How can a small helical protein hold on to a surface that mixes greasy side chains with polar groups and exposed backbone? Covering the first is usually favorable, but covering the rest costs hydrogen bonds to water. That is the problem posed by this site, formed from strands and loops of a RICIN domain-containing protein from Lentzea.

The target sequence is: MEIDLGFRLVNWNSTKCALARGGADNTPIVQYTCLAYQDQRWNLAAKGGGKFQIYNMNSGKCLLVRGSANEAPVVQFTCLDYADQYWEIIPYTPAVYFWLRNVNSGKCLLVRGNNDNAQLVQTECAGYPDQAWAQLAPS

The starting binder, 87 residues long, is: LHFNFSIYYYYVAAMTEEQKKEARKFYKKEKKEWEKAGLSEEDRELAKKELKIFKEEKGGELPKLSPEDDELLIDIHIYAYYLALKQ

Predicted complex (target, then binder):
């Protein structure tokens, strides 16, 4: 029986990984140096129609962003059947990079700058590297 | 060496044919570089075996991919691993 260790999400611009520290609802998602920690591991729950929940393997909670404002913070929350927890994977050619677009807002996941602990937010989907993500092995 | 196919399976399923053509051209060029870094046909065959297992475990929940799309999916994972080695 194979153990599913998930994946890390690395930002093209910063080369840092998304994580949620702890298990609380509304914990902000931040970037940090990519490490083999359980709180940097994520997995997908397919919801059909090209839509997914993205959940943290440490907390079991889902990425979401409330509302449609640019710069609205991305947090984790109990996984529920709401559009603000659903994401689409949009290929960003030619390589391995993709956008993660929120179904409710139509906006893309990003993190600005290179600092550890910078918070992930959403903004209009464009062709900038800080909106581009890749899958990194869990360790 | 273990691969998680979840993201890139749906990534390939979402690509247009134009995007696939561009990607195949890109990976054909990059294959020369990852082979220099030590990523071999053995690594590719392991990825193919793991993809077969992933498809069996997920059953009918997955979009269908053509054999050419499967090859592209494998290229993506090898390249992603190659980028991680360079980090």
């Amino acid at each position: 029986m194979e153990i599913d260790l998930g994946f890390r999400l690395v930002n093209w611009n910063s080369t840092k990984c998304a994580l949620a520290r702890g298990g609380a609802d509304n914990t902000p998602i931040v970037q940090y140096t990519c490490l083999a920690y359980q709180d940097q591991r994520w997995n997908l729950a397919a919801k059909g129609g090209g839509k997914f929940q993205i959940y943290n393997m440490n907390s079991g909670k889902c990425l979401l962003v409330r509302g449609s404002a640019n710069e609205a913070p991305v947090v984790q929350f109990t996984c529920l059947d709401y559009a603000d927890q659903y994401w689409e994977i949009i290929p960003y050619t030619p390589a391995v990079y993709f956008w993660l677009r929120n179904v409710n807002s139509g906006k893309c996941l990003l993190v600005r700058g290179n600092n550890d602990n910078a918070q992930l937010v959403q903004t209009e989907c464009a062709g900038y590297p800080d909106q581009a993500w890749a899958q990194l092995a869990p360790s | 060496l273990h691969f998680n196919f979840s993201i890139y399976y749906y990534y390939v399923a979402a690509m247009t044919e134009e995007q696939k053509k561009e990607a195949r051209k890109f990976y054909k060029k990059e294959k020369k570089e990852w082979e220099k870094a030590g990523l071999s046909e053995e690594d590719r065959e392991l990825a193919k075996k793991e993809l077969k297992i992933f498809k069996e475990e997920k059953g009918g929940e997955l979009p269908k991919l053509s054999p050419e799309d499967d090859e592209l999916l494998i290229d993506i994972h090898i390249y992603a691993y190659y980028l991680a080695l360079k980090q």

All structures and effects on binding here come from computer prediction, not from experiment. Every mutation is in the binder, and each mutant is compared with the parent, the best design so far.

Problem: What does I53A do in helix 3?

Solution: It is predicted to be harmless, and the parent stays. Neither isoleucine nor alanine makes lasting contact with the target, so trimming this side chain leaves little to lose.

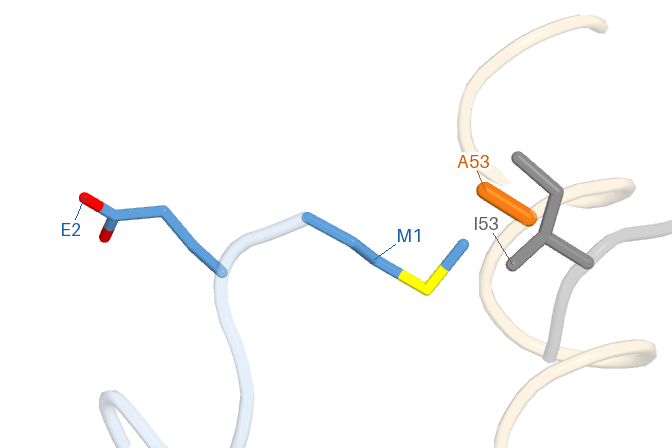
I53A near target Met1 and Glu2, with the old side chain gray, the new one orange and target residues blue. These views use one predicted model apiece and draw its polar contacts as dashes; the text follows the consensus of the predictions, so the two can differ.

Problem: How does Y8E+F26M fare, changing aromatics in helices 1 and 2?

Solution: The calculation is about indifferent, so the parent remains. Binder Tyr8 lies against target Val96, Phe98 and Gln135 and hydrogen-bonds to the backbone of Val96 and Gln135. Glutamate only bonds to Gln135, and Met26 loosens the binder's contact with target Ala95. Binder Tyr10 newly reaches target Gly50 and Ile89, which may compensate.

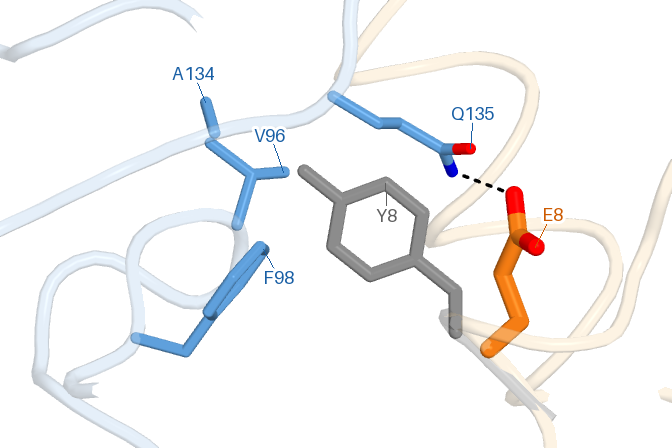
Y8E with target Val96, Phe98, Ala134 and Gln135.

Problem: What if I53A is paired with a helix 4 mutation, as I53A+H77Y?

Solution: Again the prediction hardly moves, and neither mutation is kept. Binder position 53 stays out of contact, while histidine and tyrosine at 77 both merely graze target Gln135.

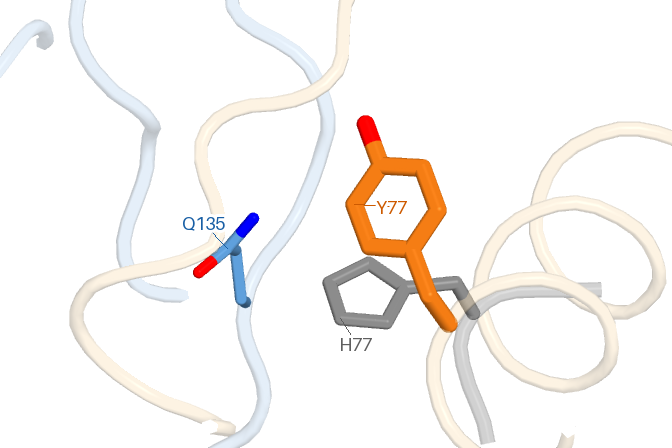
H77Y beside target Gln135.

Problem: What follows from Y10I+Q19S+H77R, spread over three helices?

Solution: A large predicted loss rules it out. In the parent, binder Tyr10 rests on target Phe52, while binder Gln19 and His77 only brush the surface. Losing that aromatic pairing could matter, but the mutant cannot be placed reliably on the target, so the cause stays open.

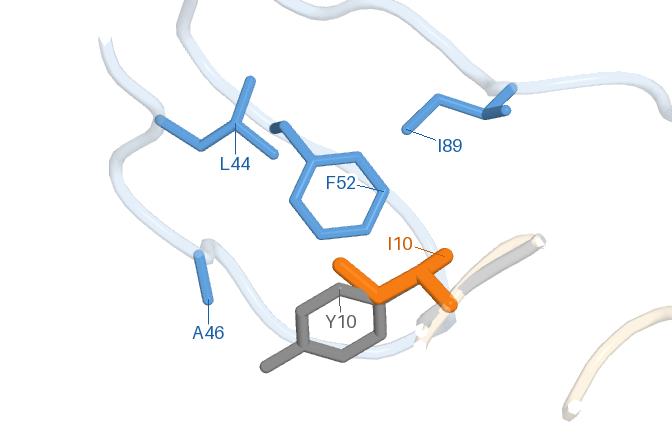
Y10I with target Leu44, Ala46, Phe52 and Ile89.

Problem: How does N4H+E50Q, in the first loop and helix 3, compare?

Solution: The modelled interaction gets stronger, and this mutant becomes the parent. Binder Asn4 hydrogen-bonds to the backbone of target Gly6. His4 instead lies against target Gly6 and Phe7 and bonds to Asp4, keeping its backbone bond to Gln135. A small ring that is also polar plausibly suits this mixed patch. Binder position 50 makes no lasting contact, though its contribution cannot be separated.

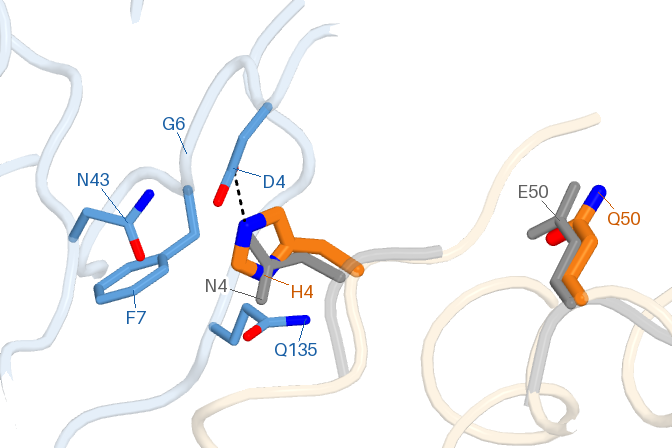
N4H+E50Q with target Asp4, Gly6, Phe7, Asn43 and Gln135.

Problem: What comes of Y11F+E22W+A23L in helices 1 and 2?

Solution: The calculation strongly disfavors it, and it is dropped. Binder Tyr11 hydrogen-bonds to the backbone of target Tyr92, Ala95 and Tyr97. Phenylalanine still meets target Ile89, Pro91 and Phe98 but loses those bonds and the Val96 contact. Binder Trp22 and Leu23 reach target Thr93 and Ala95, yet the missing hydroxyl probably outweighs this added cover.

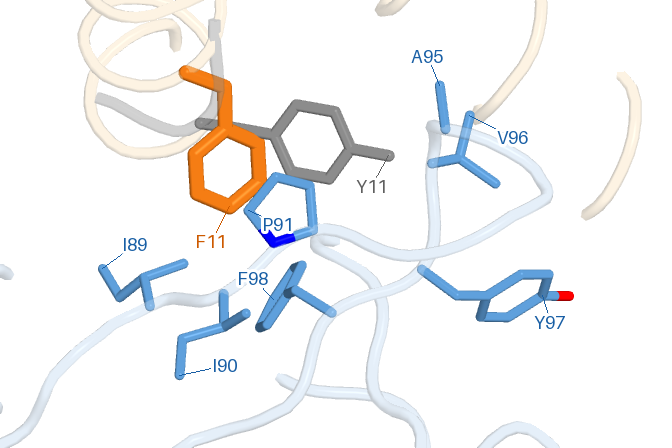
Y11F with target Ile89, Pro91 and Ala95 through Phe98.

Problem: Where does H4Q+E57D lead?

Solution: It gives a predicted loss and is not kept. Binder Gln4 retains contact with target Gly6 and the backbone bond to Gln135, but gives up Phe7 and the Asp4 bond. Binder Asp57, like glutamate, only skims target Glu2. The contacts therefore point toward position 4.

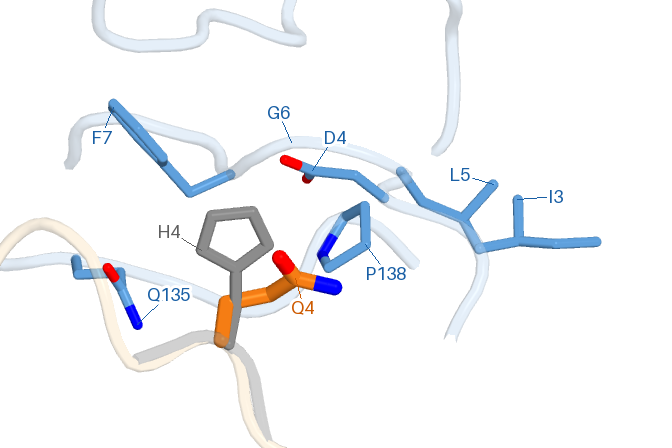
H4Q with target Asp4, Gly6, Phe7, Gln135 and Pro138.

Problem: What about H4F+Q19N, with a different ring in the first loop?

Solution: The modelled interaction gets much weaker, so the parent stands. Binder Phe4 meets target Pro138 instead of Gly6 and Phe7, and its ring cannot hydrogen-bond to Asp4. Binder Asn19 picks up target Thr93. Aromatic character alone seems not to replace histidine, though both mutations may contribute.

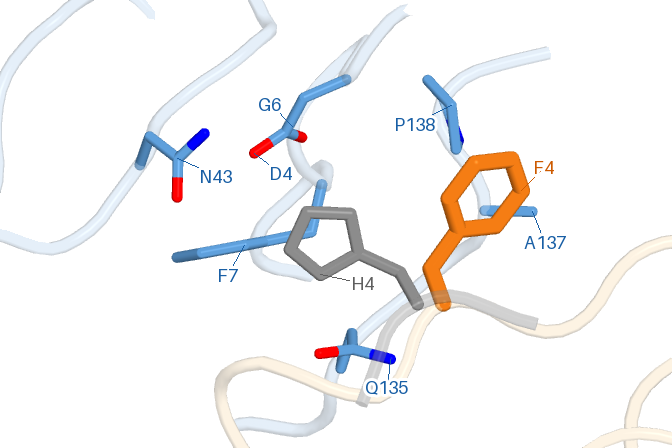
H4F with target Asp4, Gly6, Phe7, Gln135 and Pro138.

Problem: What does H4W do on its own?

Solution: It is predicted to be harmful, and His4 stays in the binder. Tryptophan spreads over target Asp4, Leu5, Ala137 and Pro138, but loses Gly6, Phe7 and the Asp4 hydrogen bond. This single mutation suggests that the right fit counts for more here than ring size.

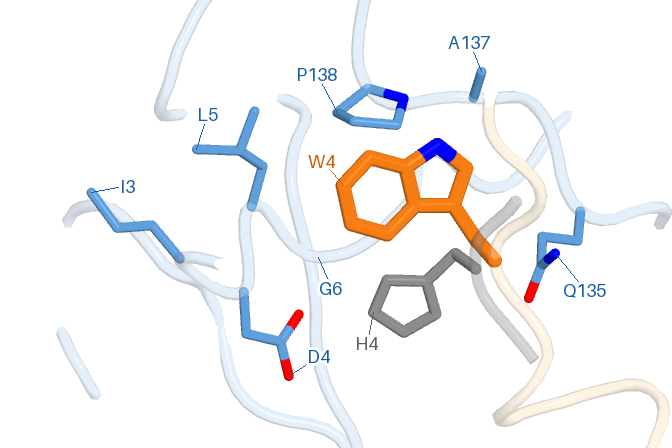
H4W with target Asp4, Leu5, Gly6, Ala137 and Pro138.

Problem: How do the branched side chains of Y11I+F26V perform?

Solution: The result is a large predicted loss, and both are discarded. Binder Ile11, like phenylalanine, keeps target Ile89, Pro91 and Phe98 but loses Val96 and the bonds to the loop backbone. Binder Val26 gains target Pro94. Greasy contact again appears insufficient at position 11.

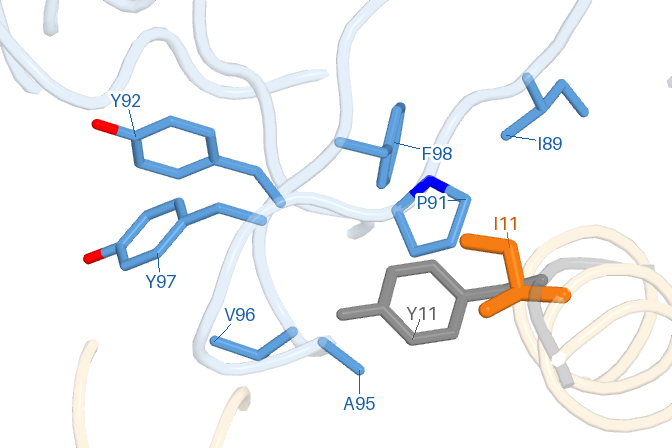
Y11I with target Ile89, Pro91, Tyr92 and Ala95 through Phe98.

Problem: What is the effect of Y8T in helix 1?

Solution: This mutant is heavily disfavored by the calculation and set aside. Threonine has a hydroxyl but lacks tyrosine's reach: it leaves target Val96 and Phe98, loses the backbone bonds and just grazes Gln135. Binder Tyr79 also loses target Val96. Tyr8 thus matters in this parent, although the starting binder tolerates Y8E+F26M.

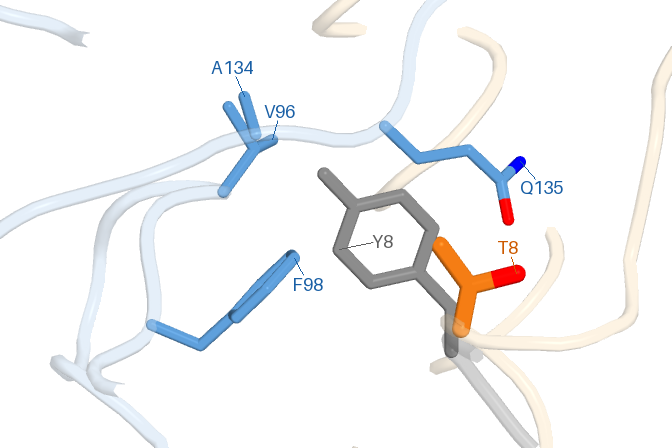
Y8T with target Val96, Phe98, Ala134 and Gln135.

Problem: What happens with F26L+E57N in helices 2 and 3?

Solution: The modelled interaction weakens, and the parent is retained. Binder Phe26 has no lasting target contact in this parent, and leucine only brushes target Ala95. Binder position 57 stays marginally near target Glu2. These contacts do not explain the loss.

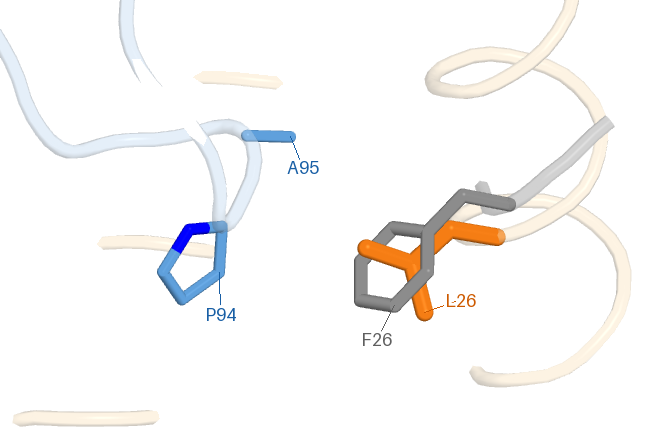
F26L near target Pro94 and Ala95.

Problem: How does E57K+E71D+I76V, in helices 3 and 4, turn out?

Solution: A predicted gain makes it the new parent. Binder Lys57 forms a salt bridge with target Glu2, replacing like charges with opposite ones. Binder Asp71 stays out of contact and Val76 still skims target Val96, while binder Leu1 and Tyr81 gain target Pro138. The charge reversal is a plausible cause, but it is not tested alone.

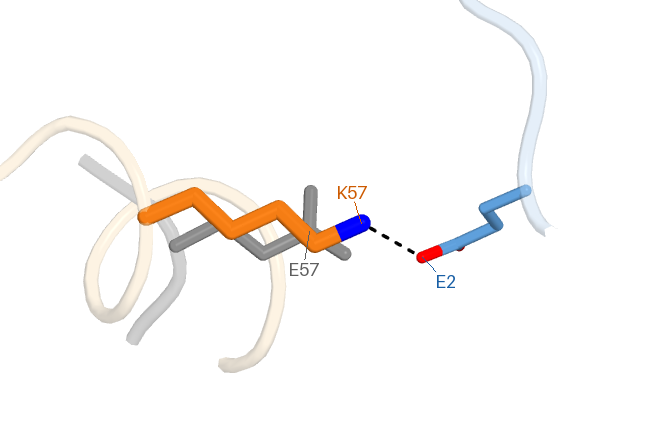
E57K beside target Glu2.

Problem: What does A80N do in helix 4?

Solution: It is predicted to be helpful and is carried forward. Alanine hardly reaches target Val96 and Ala137, whereas asparagine settles against both and hydrogen-bonds to the backbone of Gln135. The gain belongs to this mutation, probably because the amide both fills a gap and satisfies a backbone group.

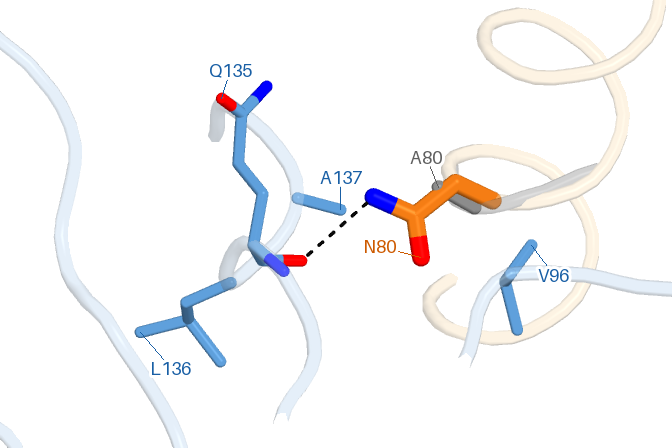
A80N with target Val96, Gln135, Leu136 and Ala137.

Problem: What do the larger side chains of Y11W+A14Y+F26W bring?

Solution: They bring a steep predicted loss, and the parent stays. Binder Trp11 bonds to the backbone of target Tyr97 in place of Tyr92 and Val96. Binder Tyr14 adds target Gly50 and Phe52, while Trp26 loses target Ala95. Binder Ser6 and Ile7 also lose contacts, suggesting that the bulk displaces helix 1.

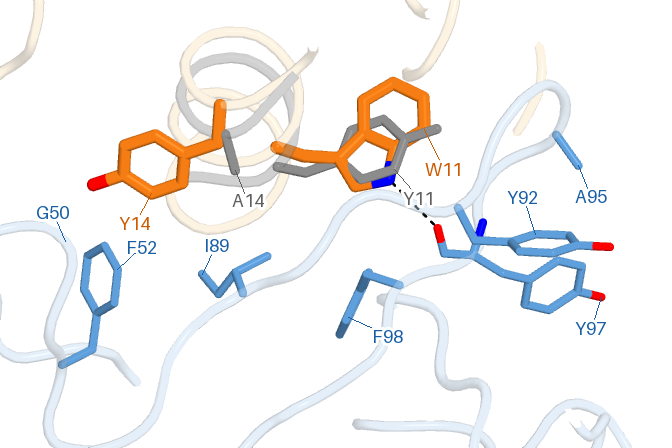
Y11W+A14Y with target Gly50, Phe52, Ile89, Tyr92, Ala95, Tyr97 and Phe98.

Problem: How is A14Y+N80L judged?

Solution: It is disfavored by the calculation and not adopted. Binder Leu80 keeps target Val96 but loses Ala137 and the Gln135 backbone bond. Binder Tyr14 again extends from target Pro91 to Gly50 and Phe52, apparently crowding out binder Tyr10 and Ile7 there. Either mutation could be responsible.

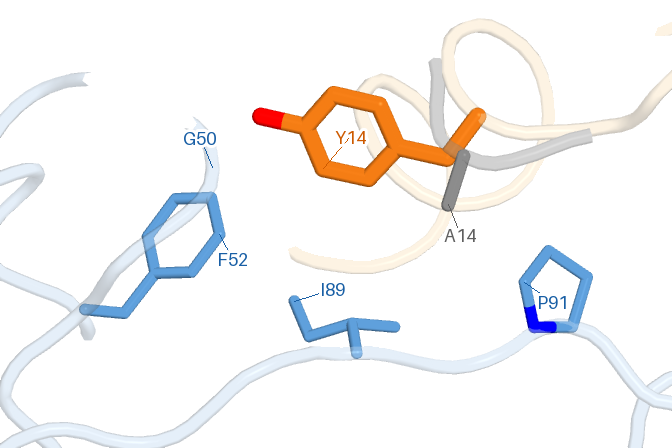
A14Y with target Gly50, Phe52, Ile89 and Pro91.

Problem: What results from L1A+Y8E+E22K?

Solution: The modelled interaction becomes far weaker, so it is rejected. Binder Ala1 loses target Pro138, and Lys22 loses the hydrogen bond to target Thr93. Binder Glu8 holds target Gln135 but not Val96 or Phe98. Since Y8E is tolerated earlier, the different parent or the accompanying mutations probably matter too.

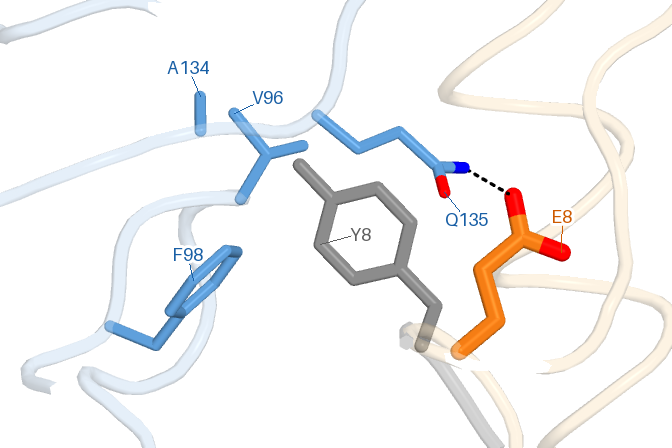
Y8E with target Val96, Phe98, Ala134 and Gln135.

The best design overall carries N4H+E50Q+E57K+E71D+I76V+A80N. It is strongly favored over the start by the calculation, with a confidently predicted interface.

Its sequence is: LHFHFSIYYYYVAAMTEEQKKEARKFYKKEKKEWEKAGLSEEDRELAKKQLKIFKEKKGGELPKLSPEDDDLLIDVHIYNYYLALKQ

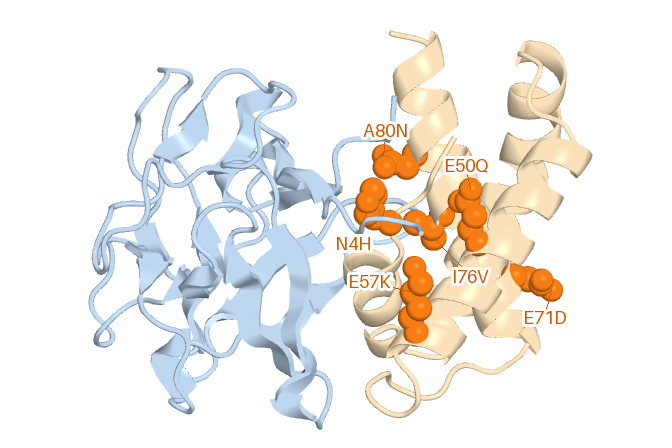
The final complex, with the target pale blue, the binder pale orange and side chains that differ from the start as orange spheres.

For this target, the predictions favor nonpolar cover combined with hydrogen bonds to exposed backbone. Helix 1 carries much of the interface. Binder Ile7, never varied, sits among target Phe7, Leu44, Phe52, Ile89 and Phe98, with binder Tyr10 alongside. Tyrosine is favored at binder position 11, and in later parents at 8, apparently because the rings cover target Val96 and Phe98 while the hydroxyls reach backbone.

Around this core, the predictions favor a small polar ring at binder position 4, against target Gly6 and Phe7, and a short amide at 80, by the target's Gln135 backbone. Lysine at binder position 57 may help, although its salt bridge to target Glu2 is not among the final design's main contacts.

The mutants with predicted losses suggest avoiding larger rings at binder positions 4 and 14, a short side chain at 8, and replacements for Tyr11 or Asn80 that give up their backbone bonds. Most of these mutations are tested only in combination, so the evidence is firmest for the single mutants at positions 4, 8 and 80.